# An antibody Fv against a Xanthomonas peptidoglycan-binding domain

The target is a peptidoglycan-binding domain-containing protein from Xanthomonas sp. MUS 060.

Target sequence: MTAHPLEPGDRSVAVQSLQQHLQAIGATDHDGKAIRDDKHYGPRTQQAVENFQRWAGREPTGIADPGTLEALQTHAQFAARQKTQDLATDRPPFGRPS

Starting Fv, numbered sequentially along each chain: VH: EVKLEESGGGLVQAGGSMKLSCVASGFTFSYYFMNWVRQSPEKGLEWVAEIRNKLFNYATHYAESVKGRFSISRDDSRSTVYLQMNNLRAEDTGIYYCTRGPYYPNSGRWYWGQGTSVTVSS VL: DIVLTQSPASLAVSPGQRATISCRPSESLSKSGRLGFNWFQQKPGQPPKLLIYAASKLESGVPARFTGSGSGTDFSLNIHPMEEDDIAMYFCQQKNYYTWTFGGGTKLEIK

All structures and effects on binding described here come from computation, not from measurement.

## The VH aromatics and CDR-L1

The starting Fv is the initial template. The first mutant carries two VH substitutions, Y to N at position 31 and Y to R at position 103, and the modelled interface deteriorates sharply. In the template, VH Y31 lies against target F78 and R81 and hydrogen-bonds to R81. VH Y103 rests on target I25, A79 and Q82, with a backbone hydrogen bond to H75. The mutant has no reliable pose. Polar replacements probably suit these partly nonpolar surfaces poorly, though either could be responsible.

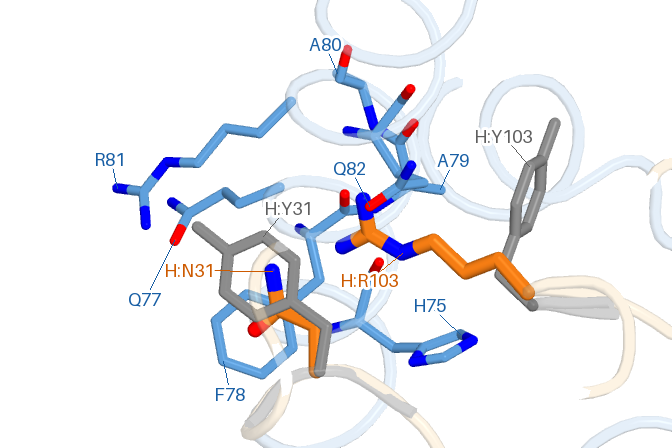
VH Y31N and Y103R laid onto the template pose near target H75, F78, A79, R81 and Q82, with old side chains gray, new ones orange and target residues blue. Dashes in these pictures mark polar contacts in a single prediction; only those that persist from model to model count as bonds in the text.

Changing K to E at VL position 31 also brings a large deterioration. The lysine, in CDR-L1, forms a salt bridge with target D31, whereas the mutant cannot be placed with confidence. Glutamate would set one negative charge against another, a likely cause.

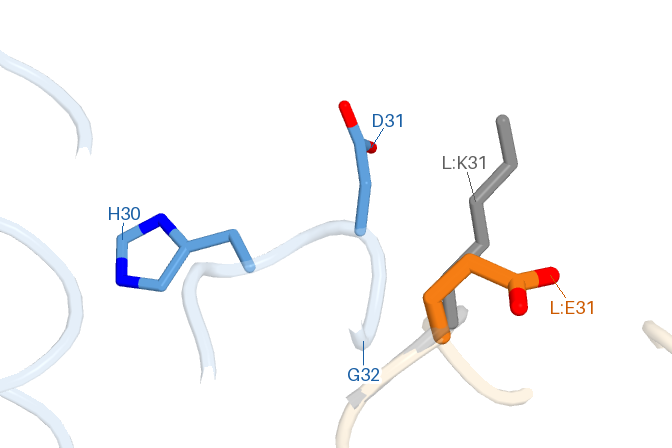
VL K31E laid onto the template pose beside target H30, D31 and G32.

With Y to R at VH position 31 and Y to A at VH position 103, the modelled interface again deteriorates badly, and no dependable pose emerges. Arginine would bring a positive charge toward target R81, while alanine is probably too short to cover target I25 and A79. Their effects cannot be separated.

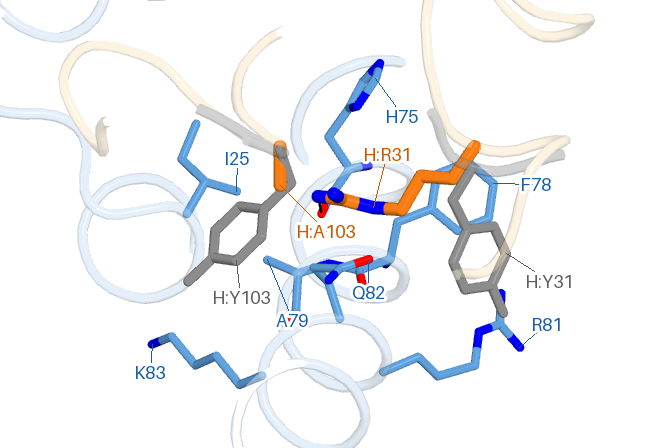
VH Y31R and Y103A with target I25, H75, F78, A79, R81 and Q82.

A large deterioration follows L to S at VL position 35. The leucine only grazes target T28 and G32, so its contacts hardly explain why the mutant's pose is uncertain. It may help shape CDR-L1 in a way that a small polar residue cannot.

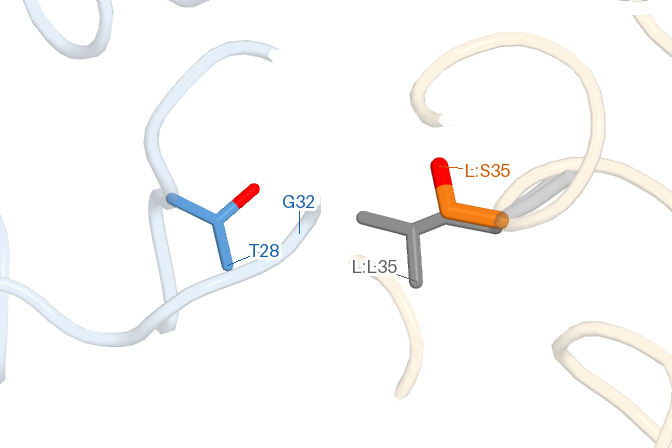
VL L35S laid onto the template pose near target T28 and G32.

The next mutant pairs F to Q at VH position 27 with K to V at VL position 31, and the modelled interface deteriorates severely. VH F27 only brushes target Q82, but valine at VL 31 cannot make the salt bridge to target D31. That loss is a plausible reason for the lack of a reliable pose, although the VH substitution may contribute.

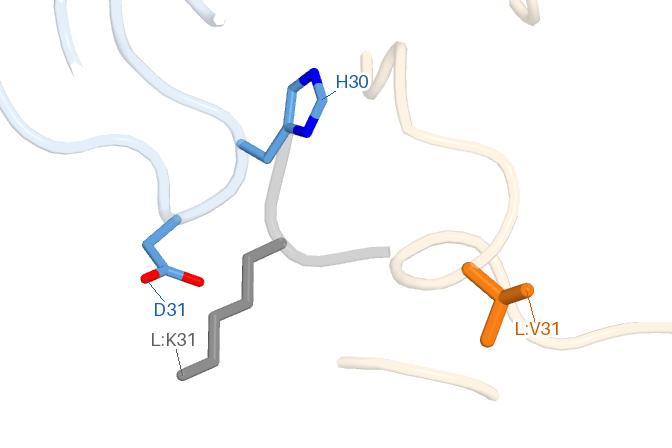
VL K31V laid onto the template pose beside target H30 and D31.

## Around target Q82, W55 and the neighbouring loop

On its own, F to H at VH position 27 makes the modelled interface deteriorate. Both rings make only glancing contact with target Q82, so the contacts offer no explanation. Phenylalanine here often supports CDR-H1 from within, and a more polar ring may do that less well.

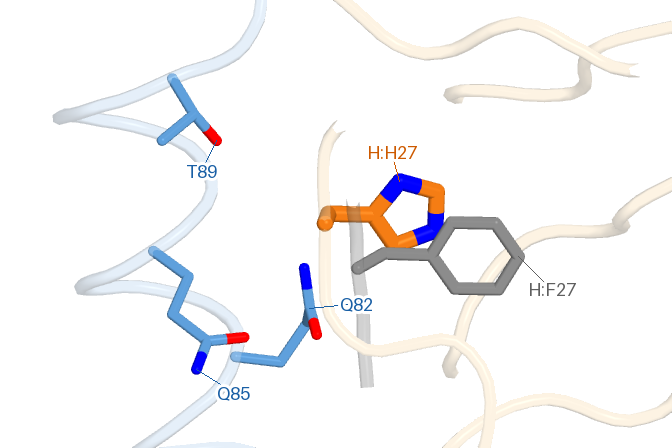
VH F27H near target Q82, Q85 and T89.

The modelled interface also deteriorates with Y to F at VH position 104, in CDR-H3. The tyrosine lies against target I25, G26, A27 and W55. Phenylalanine leaves I25 and reaches N51 and F52 as the pose shifts. VH Y32 trades its hydrogen bond with target Q82 for one with D86, and VH Y103 loses its backbone bond to target H75. Only a hydroxyl has been removed, which suggests that a polar tip helps seat this loop.

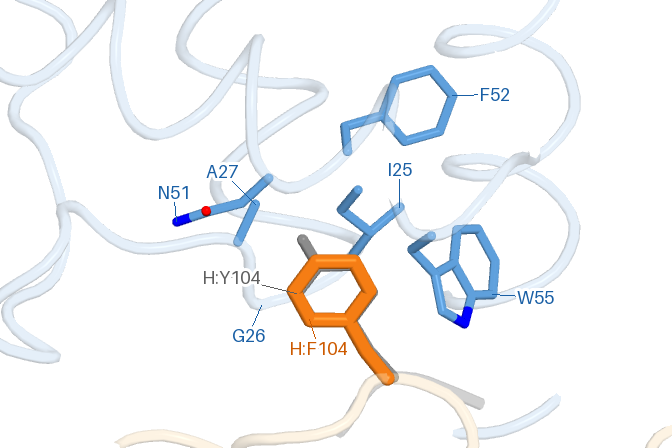
VH Y104F among target I25, G26, A27, N51, F52 and W55.

Combining F to Y at VH position 33 with R to D at VH position 109 causes a steep deterioration. In the template, VH F33 presses on target W55, and VH R109 forms salt bridges with target D86 and D90. The mutant finds no convincing pose. Aspartate facing these acidic residues is the obvious suspect, but the added hydroxyl is not tested alone.

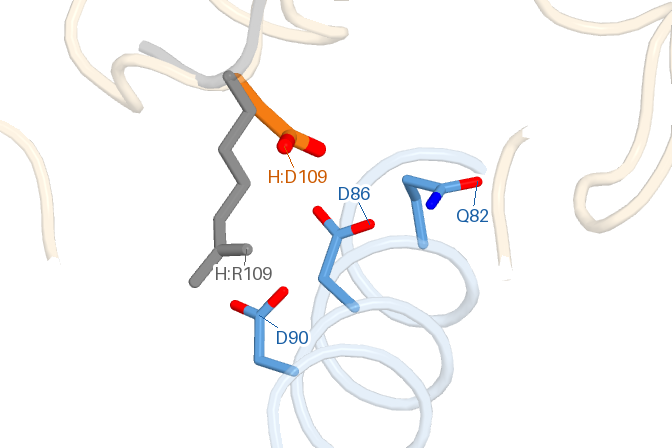
VH R109D laid onto the template pose near target Q82, D86 and D90.

At VL position 35, L to H makes the modelled interface deteriorate greatly, again without a reliable pose. Histidine is much bulkier than serine, so size alone seems insufficient. The leucine's faint contacts with target T28 and G32 explain little, but its nonpolar character or shape may matter.

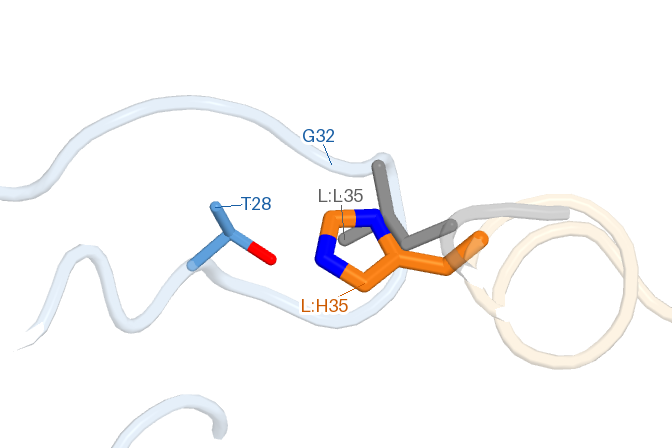
VL L35H laid onto the template pose near target T28 and G32.

The substitution T to E at VH position 28 yields a plain deterioration. Threonine hydrogen-bonds to target Q85, while glutamate scarcely reaches that residue. The longer, charged side chain apparently gives up the bond without compensation.

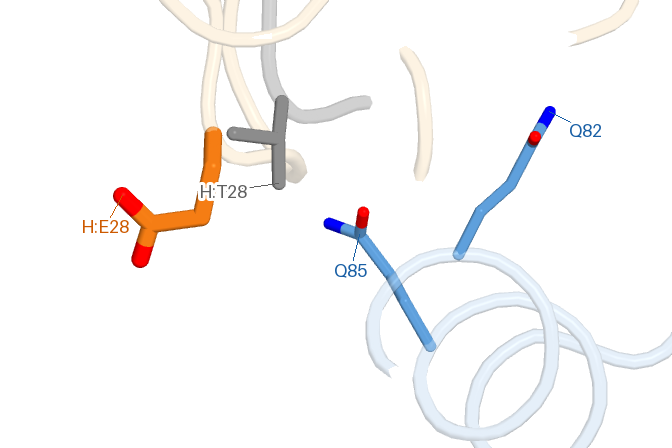
VH T28E beside target Q82 and Q85.

## The heavy-chain loops along the target helices

With G to L at VH position 101 and Y to L at VH position 103, the modelled interface improves, and this mutant becomes the template. Position 101 has no lasting target contact before or after. VH L103 keeps the backbone bond to target H75 and the contact with A79, and meets F78 in place of I25 and Q82. The pose shifts: VH T28 gains a backbone bond to target Q82, and VH F33 and N53 engage target H75, while VH F56 and Y104 leave target W55. Leucine may suit the nonpolar patch at 103, or stiffen the loop by replacing glycine at 101. Neither substitution can take sole credit.

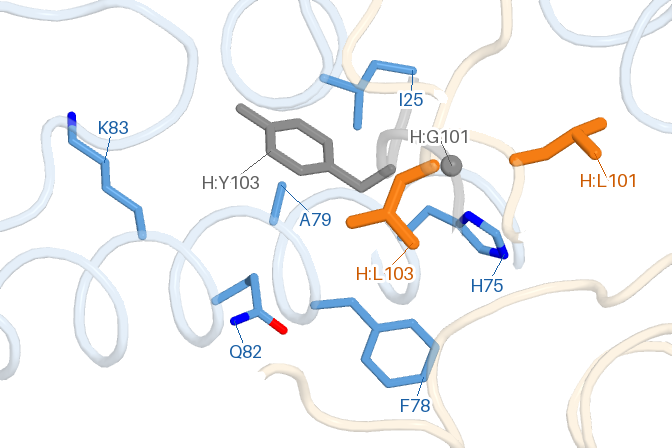
VH G101L and Y103L with target I25, H75, F78, A79 and Q82.

On this template, the modelled interface deteriorates with T to S at VH position 28. Threonine bonds to target Q85 and, through its backbone, to Q82, but serine makes only slight contact with either. VH F33 and N53 also lose target H75, although contacts with W55 return. Threonine's methyl group probably helps hold the residue in place.

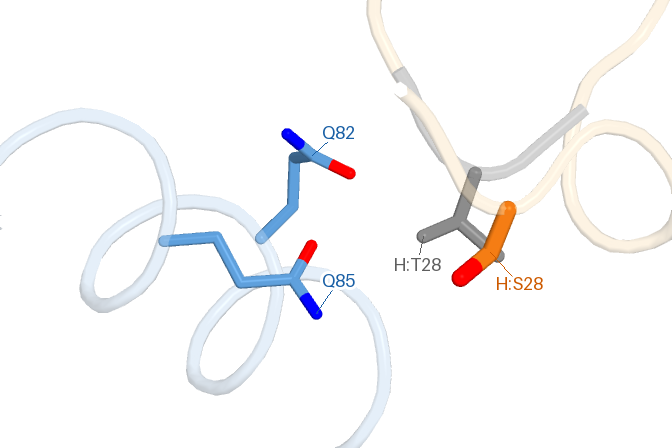
VH T28S beside target Q82 and Q85.

Changing T to Y at VH position 28 improves the modelled interface and is carried forward. The backbone bond to target Q82 survives, and the bond to Q85 gives way to packing along R81, Q82 and Q85. These long side chains offer methylene groups on which a ring can rest, so broad contact seems more valuable here than the lost hydrogen bond.

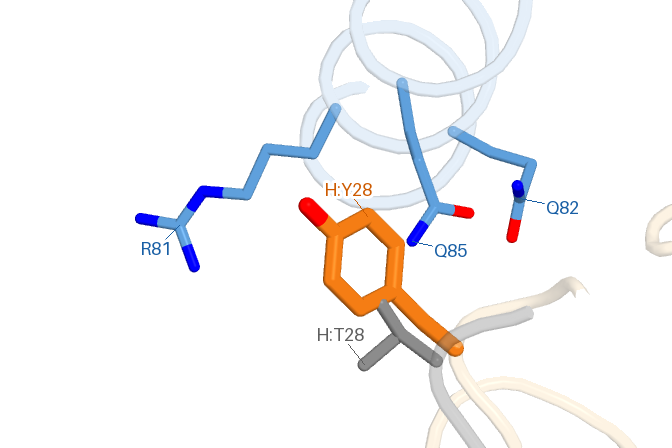
VH T28Y against target R81, Q82 and Q85.

Two VH substitutions, L to Q at position 55 and Y to Q at position 104, leave the modelled interface essentially unchanged, and the template stays. In CDR-H2, VH Q55 keeps leucine's contacts with target A71 and T74, adds H75 and hydrogen-bonds to T74. VH Q104 retains target I25 but loses A27, N51 and F52. A gain at one site may offset a loss at the other.

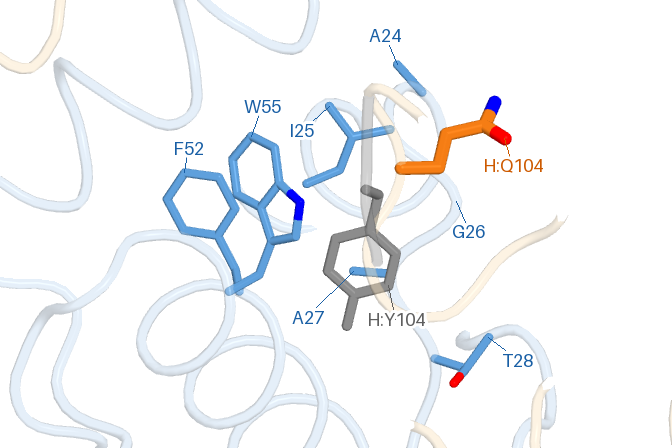
VH Y104Q near target I25, A27, F52 and W55.

The modelled interface deteriorates when Y to T at VH position 28 accompanies L to I at VL position 29. Threonine hydrogen-bonds to target Q82 and Q85 but gives up the ring's packing. Neither residue at VL 29 holds a steady target contact. An indirect effect there is possible, but the result agrees with the earlier preference for tyrosine.

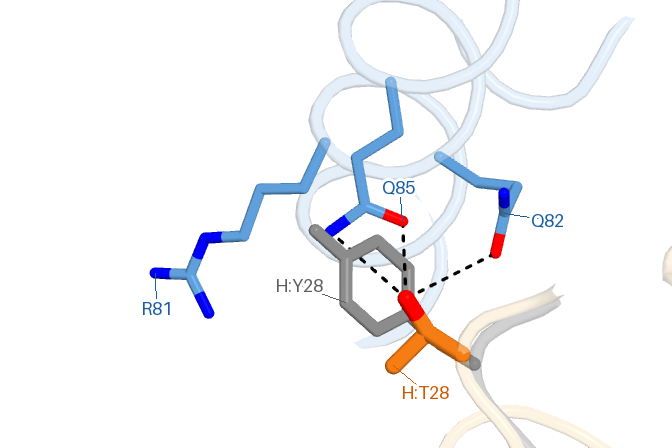
VH Y28T beside target R81, Q82 and Q85.

S to Q at VH position 107 gives an improvement, and the mutant becomes the template. Serine has no persistent target contact, whereas glutamine hydrogen-bonds to the backbone of target I25, presumably thanks to its longer reach. VH L55 gains contact with target H75 and F78, and VH L103 with H75. Meanwhile VH R52 loses a bond to the backbone of target A56, and VH N53 and F56 lose target H75, so the benefit may reflect this wider rearrangement too.

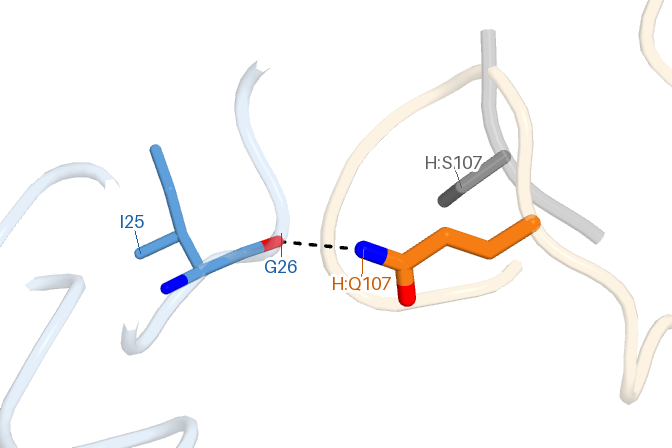
VH S107Q beside target I25 and G26.

## The whole interface

The best design carries T28Y, G101L, Y103L and S107Q, all in VH. Its modelled interface improves greatly on the starting one and is predicted with confidence.

Final sequence: VH: EVKLEESGGGLVQAGGSMKLSCVASGFYFSYYFMNWVRQSPEKGLEWVAEIRNKLFNYATHYAESVKGRFSISRDDSRSTVYLQMNNLRAEDTGIYYCTRLPLYPNQGRWYWGQGTSVTVSS VL: DIVLTQSPASLAVSPGQRATISCRPSESLSKSGRLGFNWFQQKPGQPPKLLIYAASKLESGVPARFTGSGSGTDFSLNIHPMEEDDIAMYFCQQKNYYTWTFGGGTKLEIK

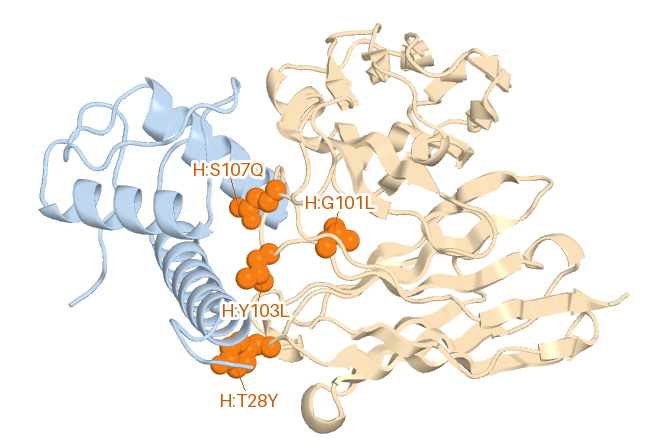
The final complex, with the target pale blue, the binder pale orange and the side chains that differ from the start as orange spheres.

The predictions favor broad packing along the target helix from H75 to Q85. That means tyrosine at VH 28 against target R81, Q82 and Q85, tyrosine at VH 31 on F78 and R81, and leucine at VH 103 on H75, A79 and Q82, tested only alongside VH L101. VH F33, F56, Y104 and P105 cover target W55. Tyrosine is preferred to phenylalanine at VH 104 and, in the final model, bonds to the backbone of target F52. Glutamine at VH 107 reaches the backbone of target I25. In VL, the models favor a positive K31 opposite target D31 and a nonpolar L35 beside target H30 and G32.

The predictions disfavor serine or glutamate at VH 28, glutamate at VL 31, and serine or histidine at VL 35. Aspartate at VH 109 is also suspect, though it is tested only in a pair and the R109 salt bridges are not among the final contacts. Residues that hardly meet the target still deserve care, since even histidine for VH F27 weakens predicted binding.